# Designing a minibinder for glutathione-dependent formaldehyde-activating enzyme

The target is glutathione-dependent formaldehyde-activating enzyme from Alphaproteobacteria.

Target sequence: MLKGSCNCGAVSFTVKDGGQSVSACHCGQCRKQSGHHWASGYSQVENFTIEGEVRWFEASATAKRGFCPTCGCFLFWKAHDEDAMSFSLGVIDGPTGLKLQKHIFVADKGDYYDIADDVPHREH

Starting binder: GETMIEIIKVMMRMQRKRNRIERLEKGPEEDGARDLIFMLRDRLGDLEPRLRRLRRELARELAQ

Predicted starting complex, target first:
Amino acid sequence: MLKGSCNCGAVSFTVKDGGQSVSACHCGQCRKQSGHHWASGYSQVENFTIEGEVRWFEASATAKRGFCPTCGCFLFWKAHDEDAMSFSLGVIDGPTGLKLQKHIFVADKGDYYDIADDVPHREH
Amino acid sequence: GETMIEIIKVMMRMQRKRNRIERLEKGPEEDGARDLIFMLRDRLGDLEPRLRRLRRELARELAQ
């Protein structure tokens, strides 16, 4: 079980089974929302317990991005009609016990950095 | 048993994702469809090893 919270503490959550697939997304939306590539896990929606108000940005016709309206902390990505939701690894309280398993959307990577690890890439 | 039920659940989740990918590829291009197809394929790939593990577990249970 992982426990996470936003920077100000107004939003918190627990998630079961969230560590089975962890990735860093290099797409433009992830970079804008998080300030760099976005490291995330995901789990089935019923495995989350969320406390506090999450504000949702309708990022496209197919997906929305959840953040804390008080401090701006980026927390969740949810595709509409999907049974799973992604969450930020960076907001997990304490040690996660997790390692990145892949980089995704690498074709959209910012030019200002290199990927220095041996973790597999998915272009898009 | 419980292992068989979980296998069926995983297989159904995989099939729903395949069906959704097919609909998105055949339908009109929508904002965000490319990103969603990618994420569905990525999550499909995560379910394959889980299914293999469950099938090995079932085989062990049936051998006892």

All structures and outcomes here are predictions from a structural model, unverified by measurement.

## 1. G32L

What impact does G32L, in the binder's loop, have on predicted binding strength?

Result: It falls sharply. Glycine's backbone hydrogen-bonds to target T62, but with leucine the model cannot place the binder reliably. The loop may need glycine's small size or backbone freedom.

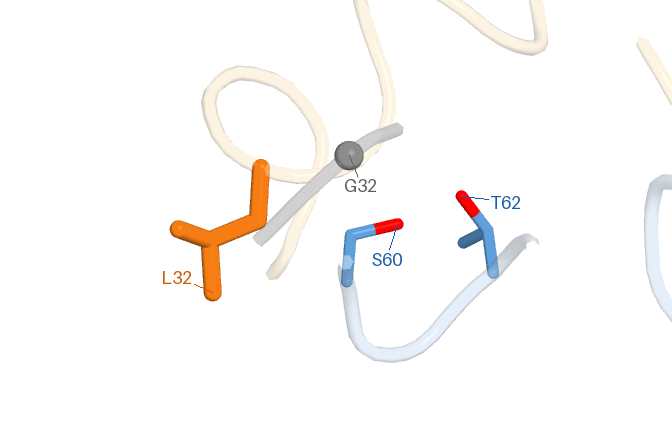
G32L, laid onto the earlier design's pose near target S60 and T62, with the old side chain gray, the new one orange and target residues blue. Throughout, dashed lines are the polar contacts of just the one model drawn; the discussion ignores those that don't recur across predictions.

## 2. M39I

Does M39I, in the binder's second helix, weaken or strengthen the predicted grip?

Result: It strengthens it. Methionine rests against target W77, while isoleucine reaches both W77 and F105. A stiffer, branched side chain plausibly fits these aromatic rings better. Binder L36, F38 and R50 also gain contacts with target A79, E123 and D17, respectively. M39I is carried forward into the current lead.

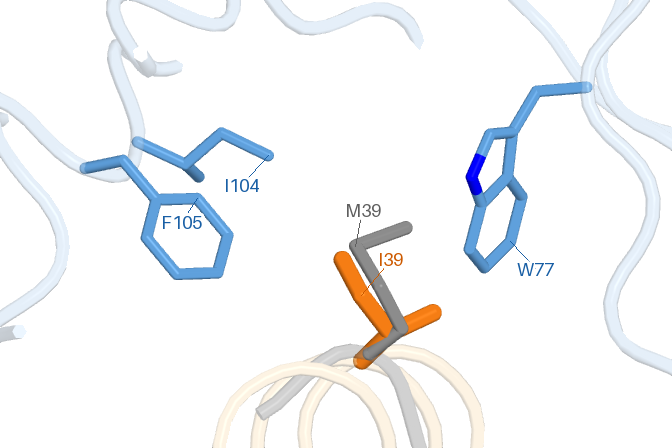
M39I with target W77, I104 and F105.

## 3. L36R

Which direction does predicted binding move with L36R, in the second helix?

Result: Steeply downward. Leucine nestles against target T62 and A79, and the arginine variant has no dependable binding position. A long, charged side chain probably suits this snug site poorly.

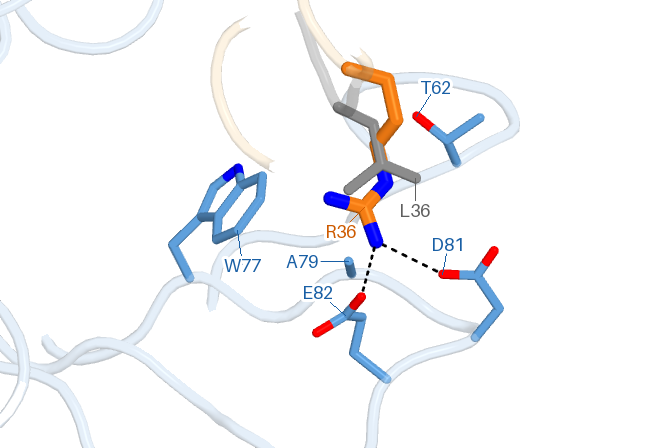
L36R with target T62, W77, A79, D81 and E82.

## 4. R13E + G32M

Is the R13E + G32M variant predicted to bind more poorly than the current lead?

Result: Yes, more poorly. In the first helix, arginine lies against target Q44, which glutamate only grazes. In the loop, methionine gives up the hydrogen bond to target T62, and binder D31 leaves target S60. This echoes G32L, though either change could be responsible.

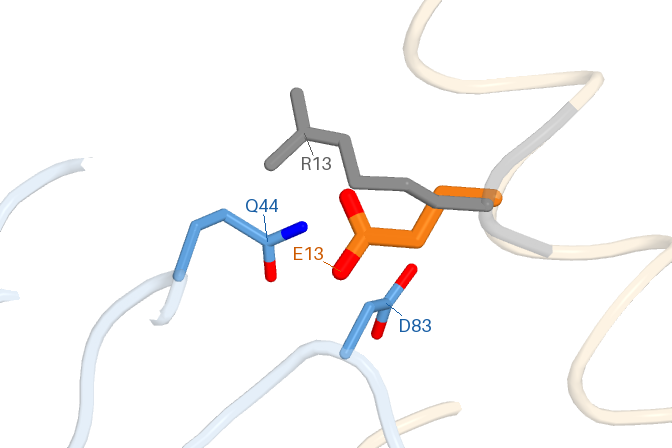
R13E with target Q44 and D83.

## 5. E30R + F38H

Suppose E30R + F38H were present. Would the modelled binder be poorer?

Result: Yes, poorer. Loop residue E30 only brushes the target, and arginine finds no lasting partner. In the second helix, F38 spans target I104, F105, R122, E123 and H124, whereas the smaller, more polar histidine keeps only H124. That loss is a plausible cause, but the changes come together, and the binder's loop also loses contacts with target S60 and T62.

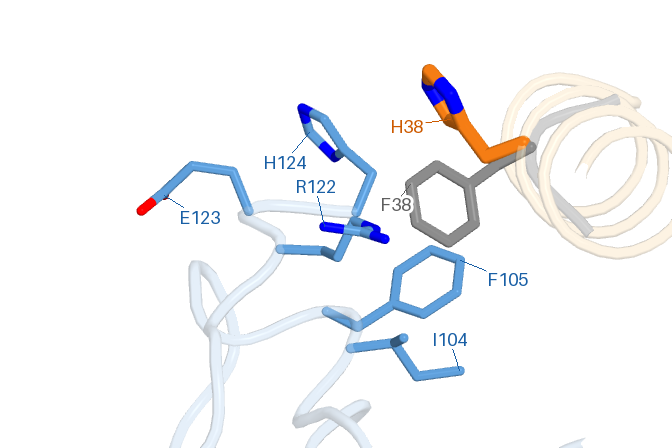
F38H with target I104, F105, R122, E123 and H124.

## 6. K17E + D46A

Is K17E + D46A harmful or helpful to predicted binding?

Result: Very harmful, apparently, leaving no credible pose. In the first helix, K17 forms a salt bridge with target E82, which glutamate would be expected to repel. In the second, D46 hydrogen-bonds to target S21 and Y42 and pairs with K102, none of which alanine's side chain can do. Either loss may explain the outcome.

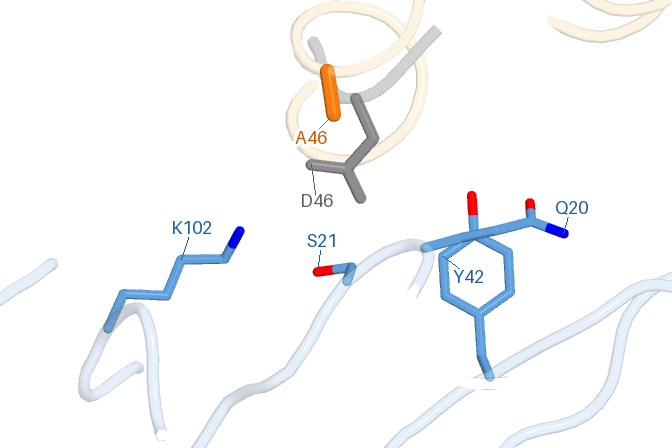
D46A with target Q20, S21, Y42 and K102.

## 7. L40Y

How does L40Y, in the second helix, affect computed binding strength?

Result: It decreases. Leucine skims target E82, while tyrosine presses against it and adds a hydrogen bond. Binder R20 gains polar contacts too. However, the binder's loop loses target S60 and T62, and binder D46 loses its bond to target Y42. The bulky ring may shift the binder at its neighbours' expense.

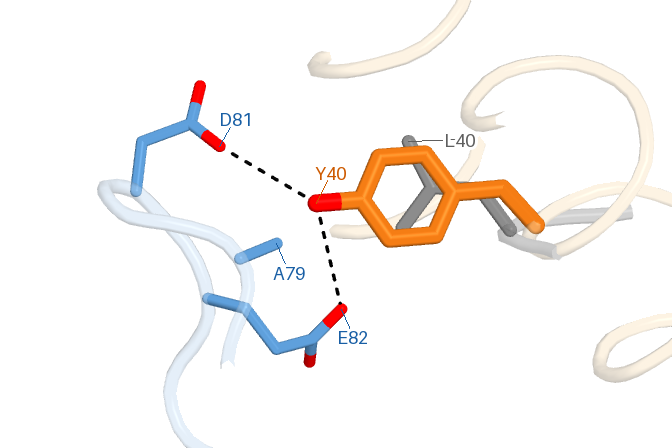
L40Y with target A79, D81 and E82.

## 8. R20K

Would you expect R20K, in the first helix, to loosen or tighten the modelled grip?

Result: Neither; it is essentially unchanged. Lysine preserves arginine's hydrogen bond to the backbone of target H80 and adds a salt bridge to E82. That exposed charge pair may gain little over contact with water.

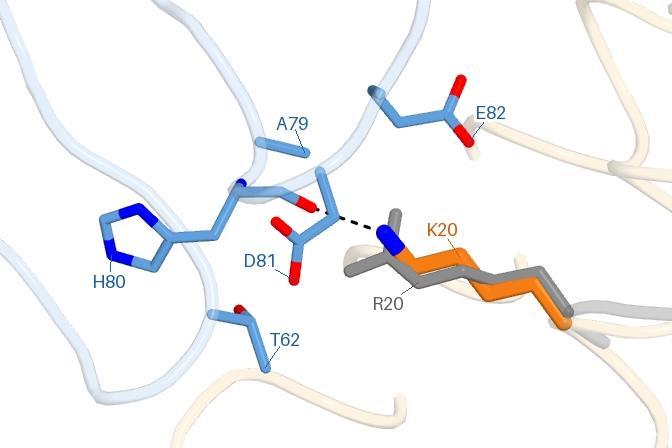
R20K with target T62, A79, H80, D81 and E82.

## 9. R20Q

Which way does R20Q move predicted binding?

Result: Nowhere; it stays about level. Glutamine hydrogen-bonds to the backbone of target D81 instead of H80. Positive charge therefore seems dispensable at this binder position.

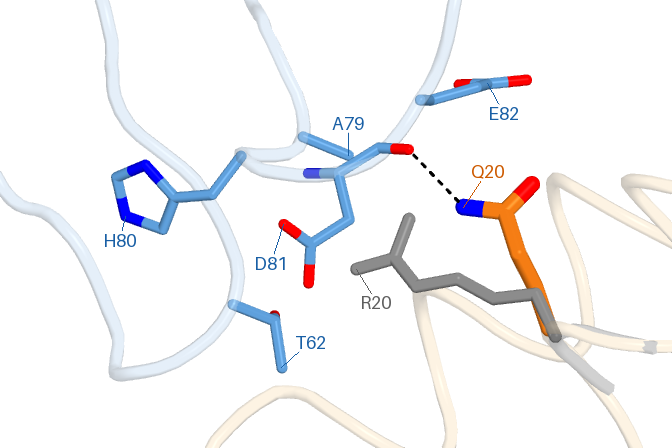
R20Q with target T62, A79, H80, D81 and E82.

## 10. R50Q

Does R50Q, in the second helix, make a poorer predicted binder than the current lead?

Result: No, a roughly equivalent one. Arginine's salt bridge to target D17 gives way to a glancing contact with target Q20, suggesting that the bridge contributes little.

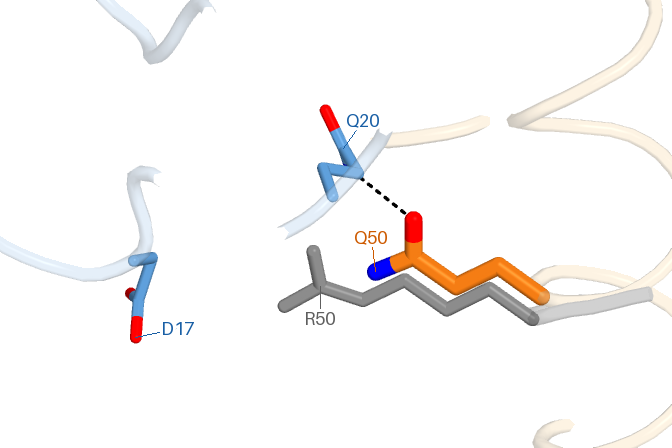
R50Q with target D17 and Q20.

## 11. R43M

Suppose the second helix carried R43M. Would predicted binding suffer?

Result: No, it is about as good as before. Methionine loses arginine's hydrogen bond to target S86 but still lies against Y42. A long, flexible side chain may suffice, although new polar contacts from binder R13, R20 and D31 could be compensating.

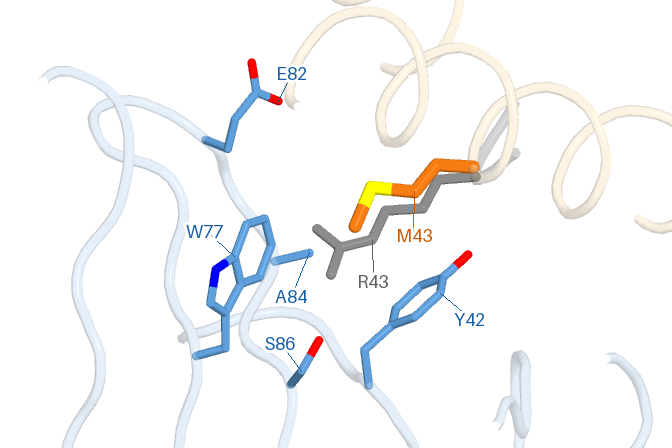
R43M with target Y42, W77, E82, A84 and S86.

## 12. D31V

Does D31V, in the binder's loop, harm or help in the model?

Result: It harms, apparently. Aspartate sits against target S60, while valine makes only faint contact with S60, A61 and T62. A branched, nonpolar residue may suit this polar edge or the loop's shape less well.

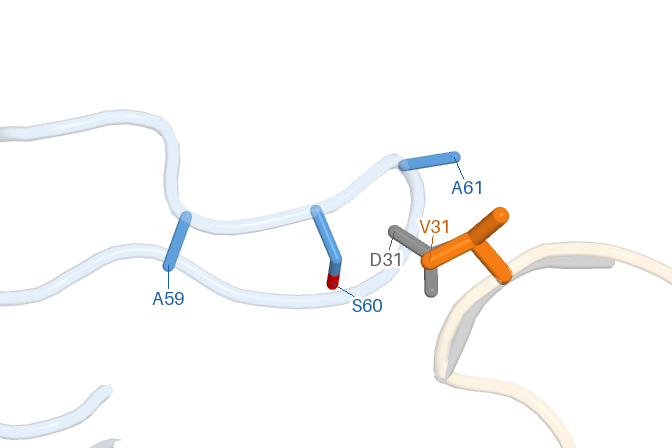
D31V with target A59, S60 and A61.

## 13. R50H

What does R50H do to predicted binding strength?

Result: It is essentially unaffected. The salt bridge to target D17 disappears, and histidine makes no persistent target contact. As with glutamine, the binder seems to manage without that bridge.

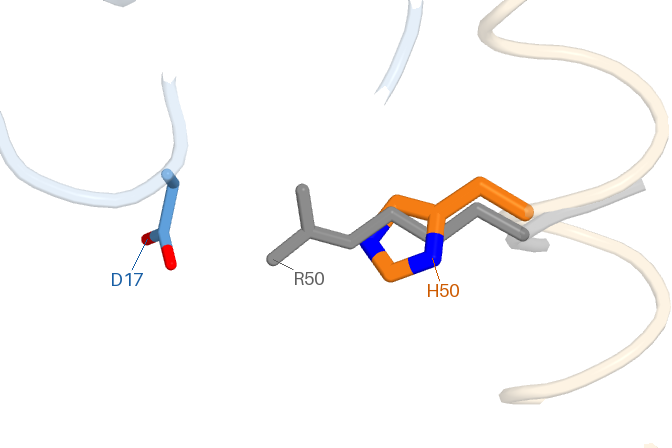
R50H with target D17.

## 14. R20M

Can you tell whether R20M weakens or strengthens the computed grip?

Result: It strengthens it. Methionine trades the hydrogen bond to target H80 for packing along D81 and E82, and binder L40 and R43 also settle against E82. Since lysine and glutamine make little difference, the benefit plausibly comes from nonpolar packing, which even acidic residues offer through their carbon atoms. R20M joins M39I in the current lead.

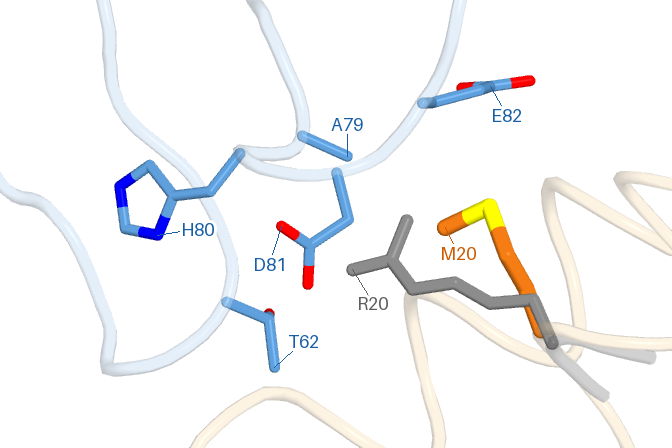
R20M with target T62, A79, H80, D81 and E82.

## 15. R43V + R50Q

Where does predicted binding go with R43V + R50Q?

Result: Downward. Valine keeps contact with target Y42 but loses arginine's salt bridge to E82 and hydrogen bond to S86. Glutamine gives up the bridge to target D17, and binder D46 loses its bond to target Y42. R50Q alone is tolerated in an earlier lead, so suspicion falls on the short valine, although it is not tested alone.

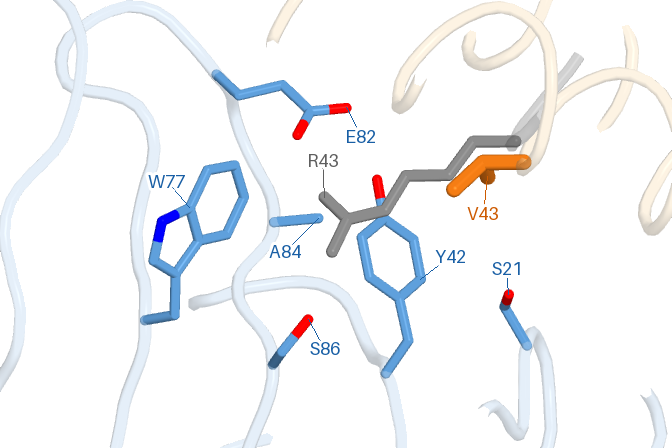
R43V with target S21, Y42, W77, E82, A84 and S86.

## 16. R43W

Is the R43W variant expected to be a poorer binder than the current lead?

Result: Yes, a poorer one. Tryptophan contacts target Y42, W77 and E82, but sacrifices the polar links to E82 and S86. Binder D46 again loses its bond to target Y42. Given methionine's earlier neutral result, shape may matter more than charge here, with a slender chain fitting best.

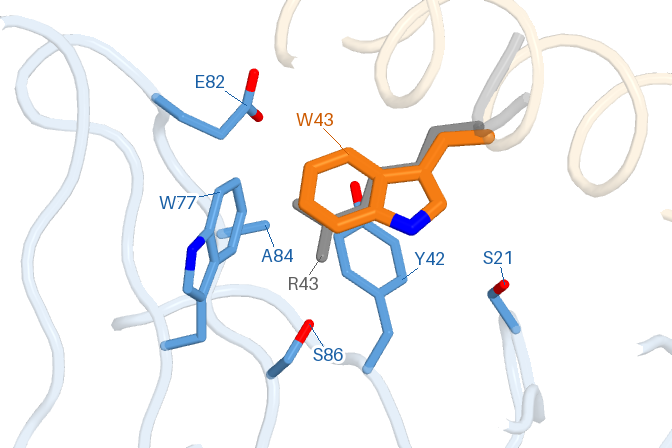
R43W with target S21, Y42, W77, E82, A84 and S86.

## 17. L24F

If the first helix had L24F, would modelled binding be poorer?

Result: No, about the same. Leucine scarcely reaches target T62, whereas phenylalanine rests against it. The added contact is perhaps too peripheral to matter.

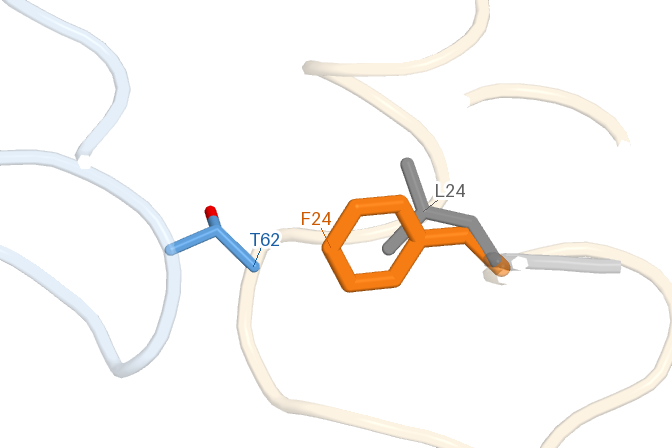
L24F with target T62.

## 18. R13W + K17R

Is R13W + K17R, in the first helix, predicted to be harmful or helpful?

Result: Helpful, apparently. Tryptophan keeps the contact with target Q44, offering it a broad, flat face. Arginine retains lysine's salt bridges to target E82 and D83 and additionally lies against E82. Closer packing could explain the gain, but neither change can be credited alone. Both are kept.

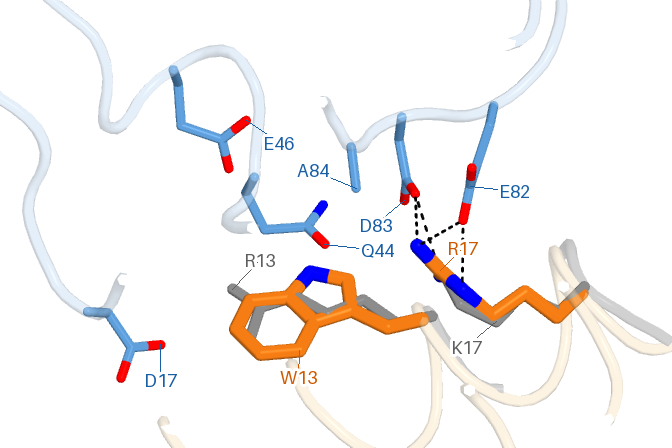
R13W + K17R with target D17, Q44, E46, E82, D83 and A84.

## What this target wants from a binder

The best design combines R13W + K17R + R20M + M39I and is predicted to bind far better than the start.

Final binder: GETMIEIIKVMMWMQRRRNMIERLEKGPEEDGARDLIFILRDRLGDLEPRLRRLRRELARELAQ

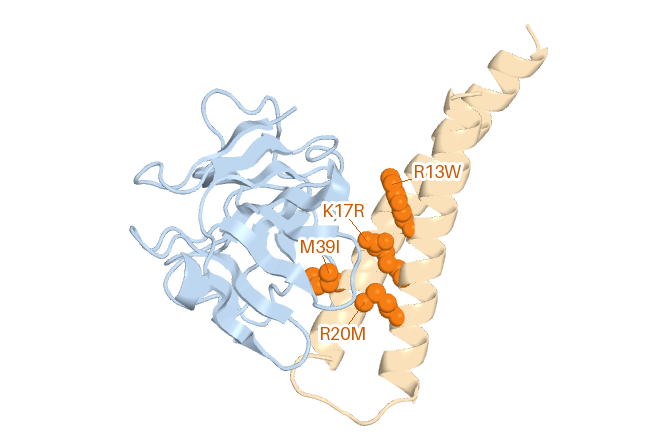
The final complex, with the target pale blue, the binder pale orange and side chains that differ from the start as orange spheres.

Along the binder's second helix, the predictions favor nonpolar packing: L36 against target T62 and A79, F38 across I104, F105 and the chain's end, and I39 against W77 and F105. Beside these, binder D42 pairs with target K102 and R122, and binder D46 links target S21, Y42 and K102. Position 43 seems to want a long, slender side chain over target Y42.

In the first helix, the predictions favor positive charge at 17 facing target E82 and D83, and methionine at 20 along D81 and E82. Tryptophan at 13 against target Q44 is supported only together with R17. The binder's loop fares best with D31 and G32 beside target S60 to T62, while positions 24 and 50 tolerate the changes tried.

The model disfavors larger residues at 32, valine at 31, arginine at 36 and bulky rings at 40 or 43. Paired changes also caution against shrinking 38 or 43, making 13 or 17 acidic, or removing the carboxylate at 46. An added contact offers no predicted advantage if it costs the binder its fit elsewhere.